An aspartate on a short strand marks one end of this site on dihydroorotase from Flavobacteriaceae. From there the site runs across acidic helices to a largely hydrophobic helix near the N-terminus. The starting design is a minibinder of 93 residues with two main helices. All structures and outcomes here are computed, and none has been tested by experiment.

Target sequence: MKKYLIASILTLGMLTAQAQENDLANYEIKVGDTLELNEPKSGKYKYVKFPKLNFIKKRGGIGSPSDLDGEYVVVTKVRTTKKDITKIKVKRANGRKFFNAYPSMTVHFEDALGAGEVNIK

Starting binder sequence: DELEEFIIILIIIYLATKMLIKMKKMKLRILKMIKKILEYMRDHHHHHHNHEIRKMIRQTRVMIHQTERQIEQLEALAALQLKVIIIEVKKLQ

The two are predicted to dock like this:
Amino acid sequence: MKKYLIASILTLGMLTAQAQENDLANYEIKVGDTLELNEPKSGKYKYVKFPKLNFIKKRGGIGSPSDLDGEYVVVTKVRTTKKDITKIKVKRANGRKFFNAYPSMTVHFEDALGAGEVNIK
Amino acid sequence: DELEEFIIILIIIYLATKMLIKMKKMKLRILKMIKKILEYMRDHHHHHHNHEIRKMIRQTRVMIHQTERQIEQLEALAALQLKVIIIEVKKLQ
């Protein structure tokens, strides 16, 4: 019983990692779209551009990026740079400011999506 | 006898995982090469096709990140599989 459960879990893990490939590369982000924030295992977002904690405190803000894991954000602005980065502005879906201080955040969409820092909802 | 069969199954799963990692690393190298070619084309072909080239670059960037995540997850899984194999092999002693 336990032996087959262990083998099944290890096989399922392999299949899940293989099956994660999908057609997200073709997704065209637009104003009004909702994204889910997904904190990376490193604990540091690279492509969701949160301010450093000392800057948050300097503006009288509270909390950290980890407090937003699983939270929804709504796209308010989309632009494409000369370097082929789609930069989007997002606001919190609940209407509150990020860290009680910032009304919007910038996301480098393709990199954030590919790295798993955001999920499309 | 059942233990030996279980260990053989684990080794097969482990080797399959290692092969898949190798295939994903090959895919990653190909994607990076395609991205370089597309960037060259973007820089030397600036007319109406530039929109499609830039779109392809964005798509390739997503695929590179996804493939890197897949490799990382598979490497972590392979490490776990090896630990389980070692534990089960010690039971033969």

Each round edits the template, the best design so far, and is compared with it. Edited residues always belong to the binder, and the partners they contact belong to the target.

## Round 1: F6W, H65F, Q70S, L74I

On helix 1, F6 packs against target K3 and I6. On helix 2, H65 lies against Y47, D111 and G114 and hydrogen-bonds to D111, Q70 grazes the surface around Q18, and L74 covers M14 and A17. Predicted binding is far weaker. No reliable pose emerges, so the larger rings are only possible culprits.

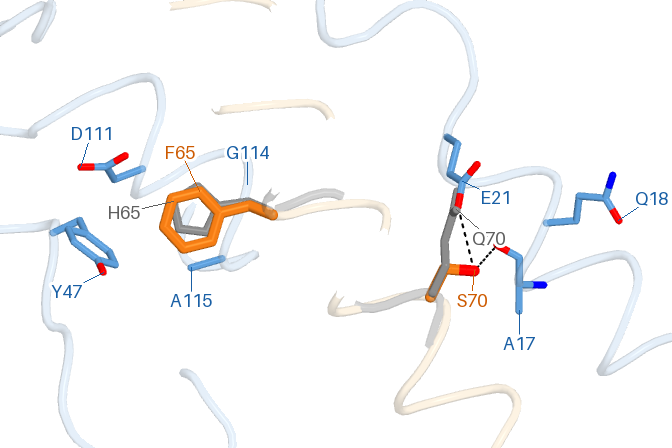
H65F and Q70S near target Y47, D111 and Q18, with old side chains gray, new ones orange and target residues blue. The close-ups each come from a single predicted structure, whose polar contacts are dashed; only those that persist from model to model count as bonds in the text.

## Round 2: L20M

L20, on helix 1, rests against target Q18. Predicted binding is essentially unchanged, and the edit is not kept. The longer methionine also reaches M14, but binder L74 loses that partner, so the changes may cancel.

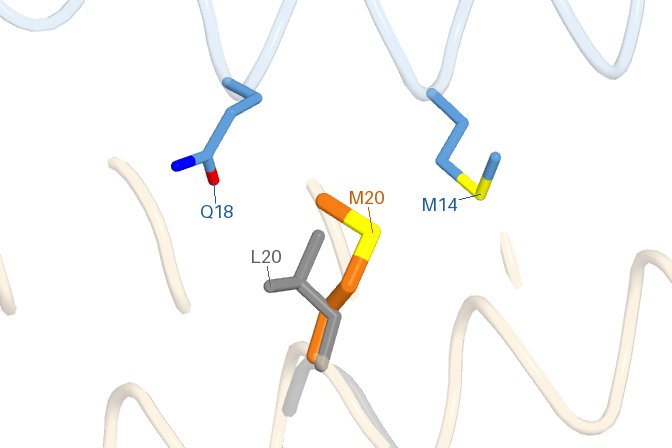
L20M with target M14 and Q18.

## Round 3: F6D, L20S, R42T, Q66N

F6 and L20 pack against the target's N-terminal helix, R42 forms a salt bridge with D84, and the backbone of Q66 hydrogen-bonds to that of G114. The predicted effect is strongly negative. The complex cannot be modelled with confidence, perhaps because hydrophobic packing and a charge pair are removed together.

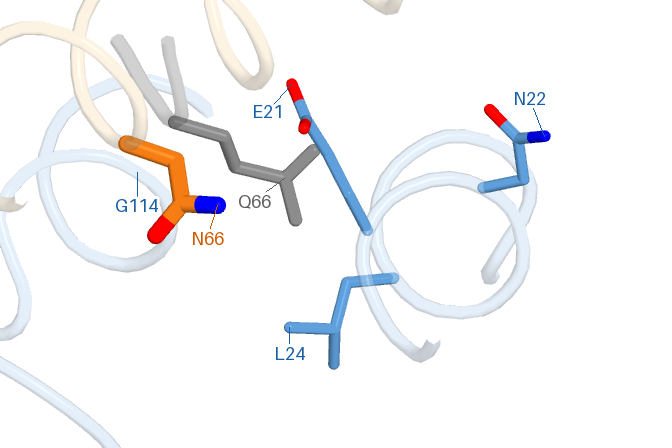
Q66N with target E21, L24 and G114.

## Round 4: R54V, R58E, V62A, V84D

All four positions lie on helix 2. R54 and R58 form salt bridges with target D84 and E110 respectively, V62 packs on A25 and E110, and V84 brushes I6. The set is predicted to impair binding severely and yields no dependable pose. Removing arginines and placing a glutamate beside target carboxylates plausibly turns attraction into repulsion.

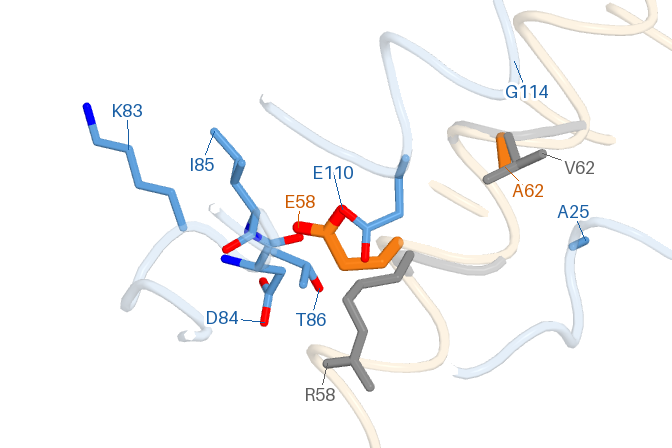
R58E and V62A laid onto the earlier design's pose, near target A25, D84 and E110.

## Round 5: K27E, R54E, R58F, Q59N

K27, R54 and R58 pair with target E21, D84 and E110 respectively, while Q59 touches A25 and hydrogen-bonds to N26. Predicted binding is again much weaker, with no trustworthy placement. The charge reversals probably conflict with this acidic surface, although no edit is isolated.

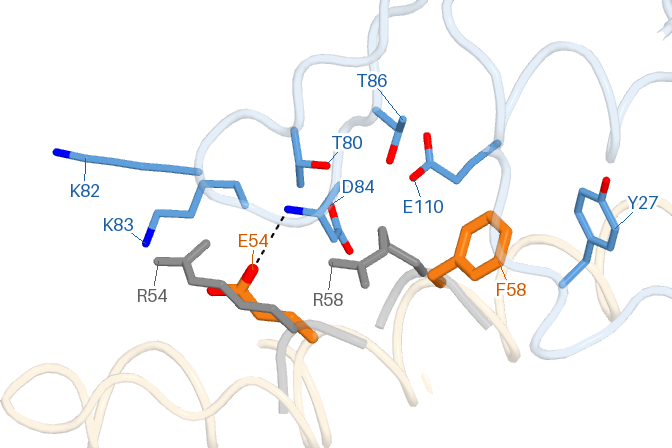
R58F and R54E near target K82, D84 and E110.

## Round 6: H65A

H65, midway along helix 2, presses against target Y47, D111 and G114 and hydrogen-bonds to D111. The edit is predicted to improve binding greatly, and this design becomes the template.

Alanine keeps the packing on D111 and G114 but gives up Y47 and the hydrogen bond. Nearby, binder R61 trades its packing on D111 for I85 and E110, and binder V62 reaches L24. A small side chain probably lets the helix seat better, which seems to be worth more than the lost bond.

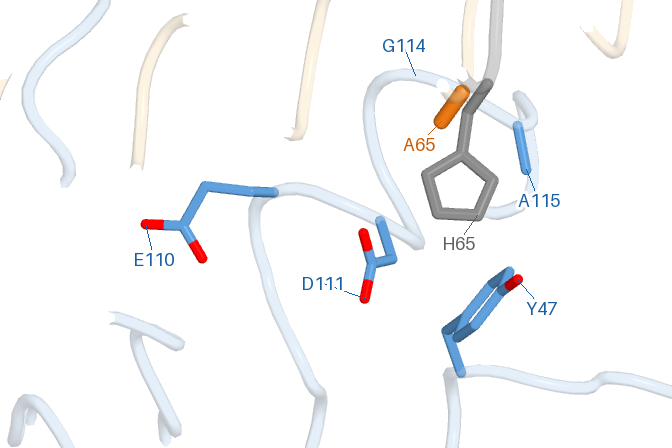
H65A with target Y47, D111 and G114.

## Round 7: R58N

R58 packs against target D84 and E110 and forms a salt bridge with the latter. The predicted effect is large and negative, and no convincing pose remains. This single edit shows that the model depends on R58. Asparagine presumably lacks the reach and charge needed between the carboxylates.

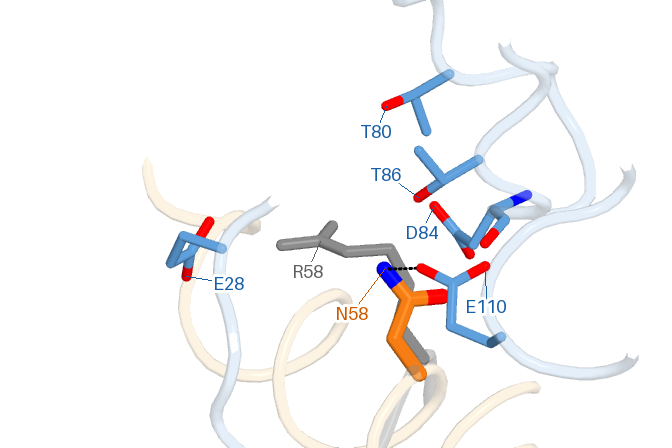
R58N with target D84 and E110.

## Round 8: L77N

L77, further along helix 2, covers target L10, G13 and M14. Predicted binding holds about level, and the template stays. Asparagine only skims G13 and M14, suggesting that the leucine's packing contributes little.

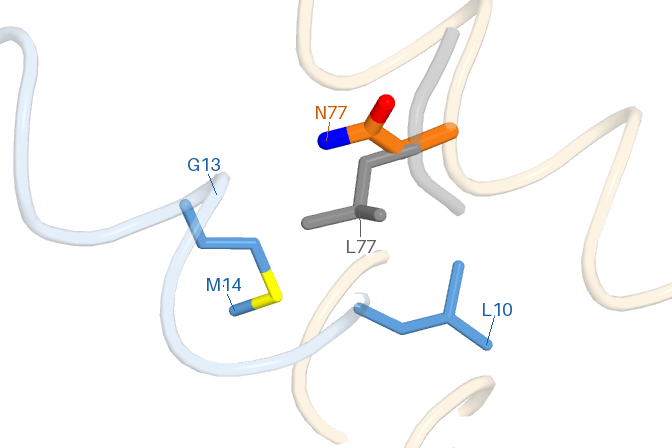
L77N with target L10, G13 and M14.

## Round 9: L77F

The same leucine, lying over target L10, G13 and M14, becomes aromatic. The predicted effect is neutral. Phenylalanine keeps these partners, so the position appears to accept varied size and polarity. The salt bridge from binder R58 to E110 also disappears, hinting that this arginine offers more than that one pairing.

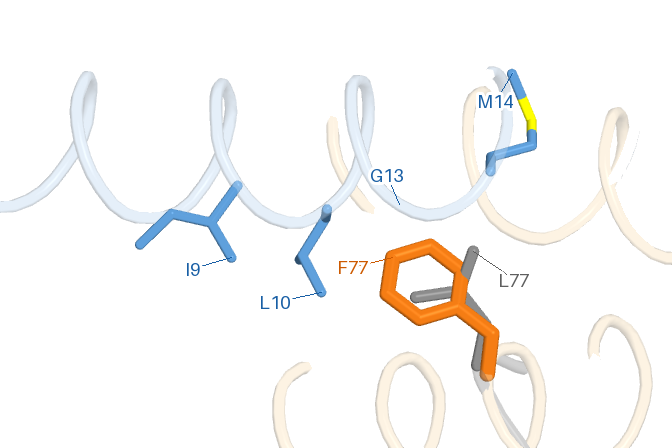
L77F with target L10, G13 and M14.

## Round 10: R58H, V62M, Q66D, Q81F

R58 pairs with target E110, V62 packs on L24, A25 and E110, Q66 lies against G114, and Q81 touches L10. These edits are predicted to impair binding heavily.

H58 hydrogen-bonds to the backbone of Y27 instead, and M62 extends to Y27 and F109. D66 exchanges G114 for L24, while F81 finds no lasting partner. The helix appears to shift. Losing R58 could account for this, but the other edits may contribute.

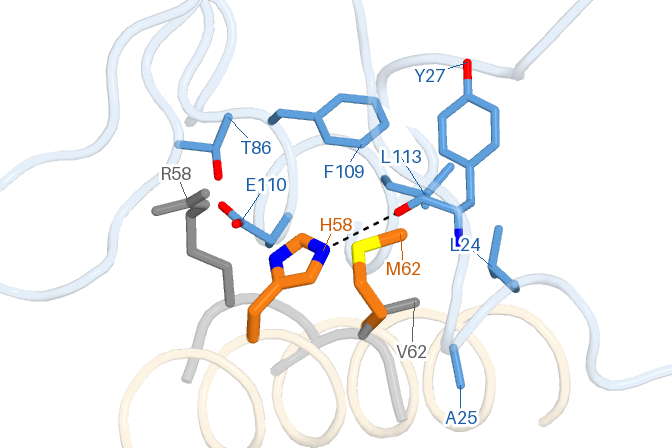
V62M and R58H near target L24, Y27, F109 and E110.

## Round 11: L10M, K24H, R61T, V62F

Binder L10 grazes target L10, and K24 bonds to Q18 and E21. R61 hydrogen-bonds to the backbone of K83 and D84, packs on I85 and E110, and pairs with D111. V62 sits on L24, A25 and E110. Predicted binding is weaker.

M10 and H24 make no stable contact, T61 retains only E110, and F62 trades E110 for L113 and G114. The loss of R61's polar network is a likely cause, though the bulky F62 may share the blame.

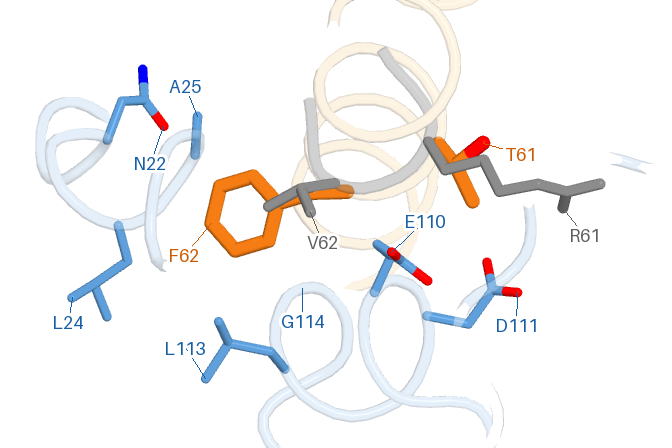
V62F and R61T near target L24, E110, D111 and L113.

## Round 12: I9L, L20M, R69H, L80K

I9 has no regular partner, L20 touches target Q18, R69 lies across A115 and G116, and L80 packs on L10. Predicted binding scarcely moves, so the template stands. L9 and K80 are unengaged, M20 adds M14, and H69 packs on A115 and hydrogen-bonds to its backbone. These positions seem tolerant, unless gains mask losses.

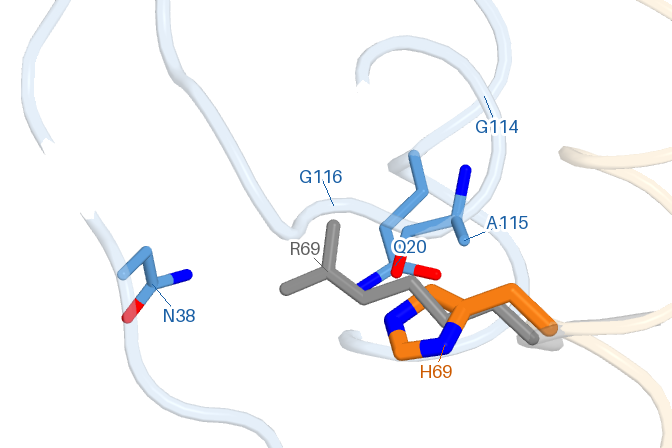
R69H with target A115 and G116.

## Round 13: L3I, K55I, A65V, R69L

L3 and K55 lightly touch target K3 and E28 respectively. A65 sits against D111 and G114, and R69 against A115 and G116. The predicted effect is sharply negative.

I3 still grazes K3, I55 disengages, V65 moves from D111 to A115, and L69 keeps only A115. Binder R54 and R61 lose their hydrogen bonds to the backbone of K82 and K83. Branched valine may wedge the helix away, consistent with round 6, but it is not tested alone.

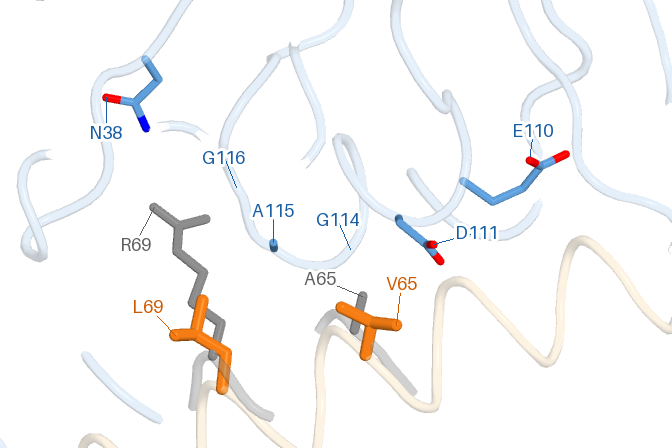
A65V and R69L near target D111, G114 and A115.

## Round 14: V84A

Binder V84, late in helix 2, makes glancing contact with target I6. The edit leaves predicted binding about the same. Alanine loses this contact and binder L80 slips off L10, suggesting that this end of the helix bears little load.

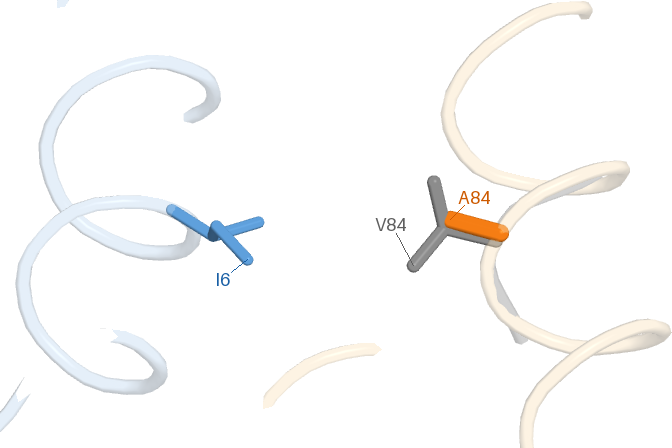
V84A with target I6.

## Round 15: A16R, K24W, L74G, L80I

A16 brushes target M14, K24 bonds to Q18 and E21, L74 covers M14 and A17, and L80 touches L10. No appreciable change in binding is predicted. W24 now packs on M14, while R16, G74 and I80 only skim the N-terminal helix. The tryptophan may replace lost packing, or these contacts may simply matter little.

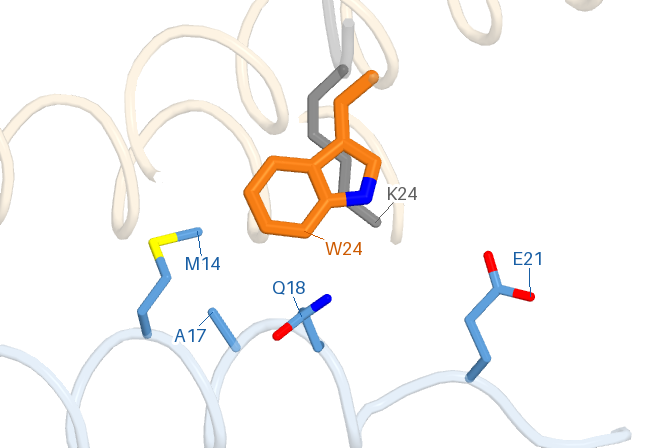
K24W with target M14, Q18 and E21.

## Round 16: K55R

K55, on helix 2, just reaches target E28. The predicted effect is negligible, and the edit is not kept. Arginine forms a salt bridge with E28, but an exposed charge pair competes with water and may give little net gain.

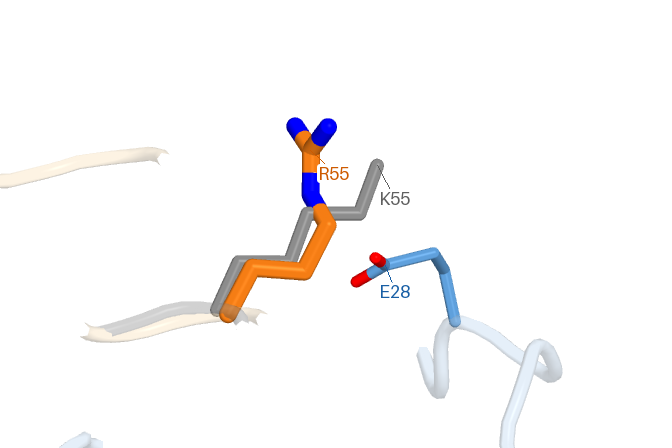
K55R with target E28.

## Round 17: I12S, L20M, Q66S, L77N

I12 has no consistent partner, L20 touches target Q18, Q66 packs on G114 and shares a backbone hydrogen bond with it, and L77 covers L10, G13 and M14. Predicted binding is stronger, and all four edits enter the template.

S66 keeps the G114 contacts and adds packing and a hydrogen bond to E21, which binder M63 now also touches. M20 moves to M14, N77 hydrogen-bonds to the backbone of G13, and S12 remains unengaged. Because L20M and L77N are each neutral alone, Q66S is a plausible source of the gain, but I12S or the combination could be responsible.

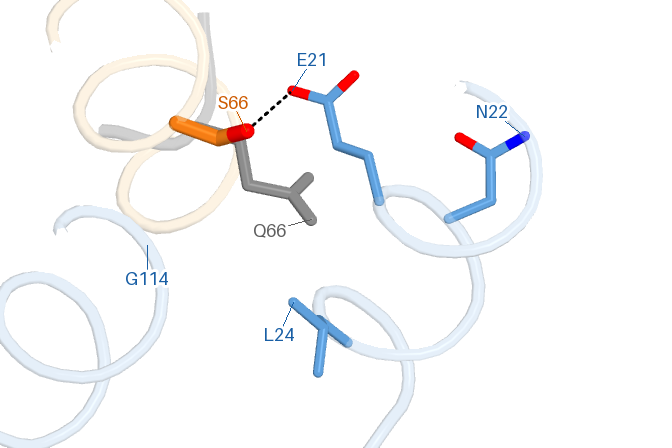
Q66S with target E21 and G114.

## Round 18: Q73K

Q73, on helix 2, has no persistent target contact in the template. Predicted binding is neither clearly stronger nor weaker, so the template stays. K73 and binder L74 now pack on A17, and binder Q70 hydrogen-bonds to E21. The contacts do not explain why these additions bring no gain.

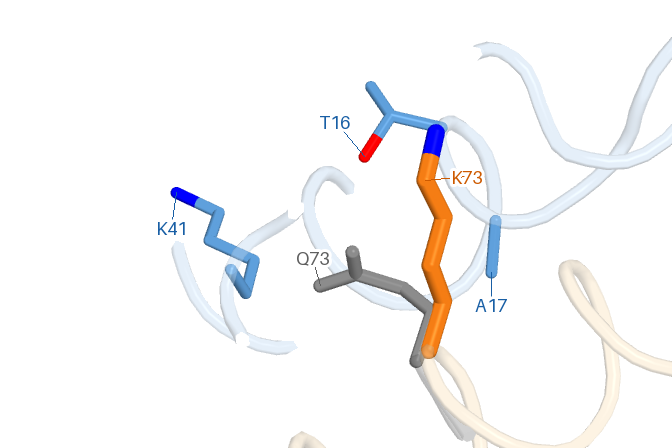
Q73K with target T16 and A17.

## Round 19: M63H

M63 packs against target E21 and A25. The predicted effect is neutral. Histidine keeps A25, adds N22 and hydrogen-bonds to E21, apparently an even exchange of packing for polar contact.

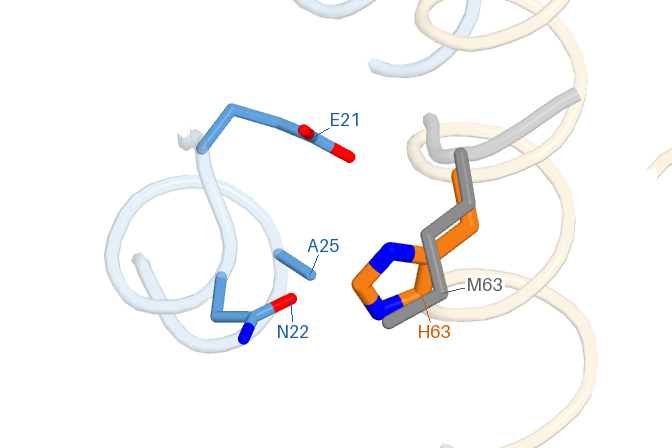
M63H with target E21, N22 and A25.

## What the predictions favor

The best design is the template from round 17, carrying I12S, L20M, H65A, Q66S and L77N. Its interface is modelled with confidence, and its predicted binding is far stronger than that of the starting design.

Final binder sequence: DELEEFIIILISIYLATKMMIKMKKMKLRILKMIKKILEYMRDHHHHHHNHEIRKMIRQTRVMIASTERQIEQLEANAALQLKVIIIEVKKLQ

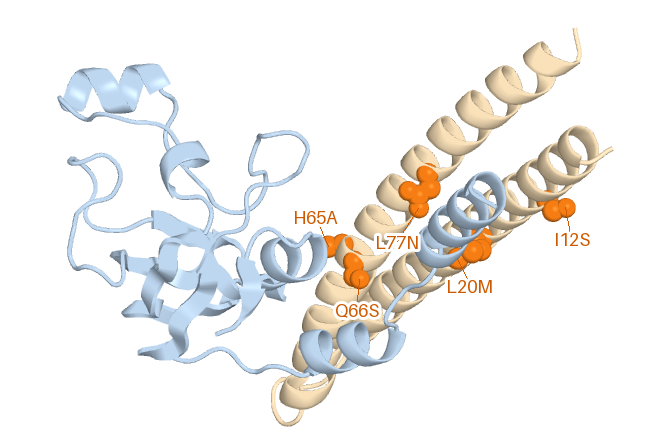
The final complex, with the target pale blue, the binder pale orange and side chains that differ from the start as orange spheres.

The predictions favor a binder helix that presents long, positively charged side chains to target D84, E110 and the backbone of K82 to D84. The evidence is firmest for binder R58, while R42, R54 and R61 are supported only by their contacts and by combined edits. Beside them, compact residues are favored: alanine at 65 against target D111 and G114 and, less certainly, valine at 62 against L24 and A25 and serine at 66 between E21 and G114.

Binder positions facing the target's N-terminal helix, including 20, 77 and 84, tolerate changes, and extra contacts from 55, 63 or 73 bring no clear predicted benefit. The models argue against replacing R58, placing acidic residues opposite the target's carboxylates, and adding bulk at position 65.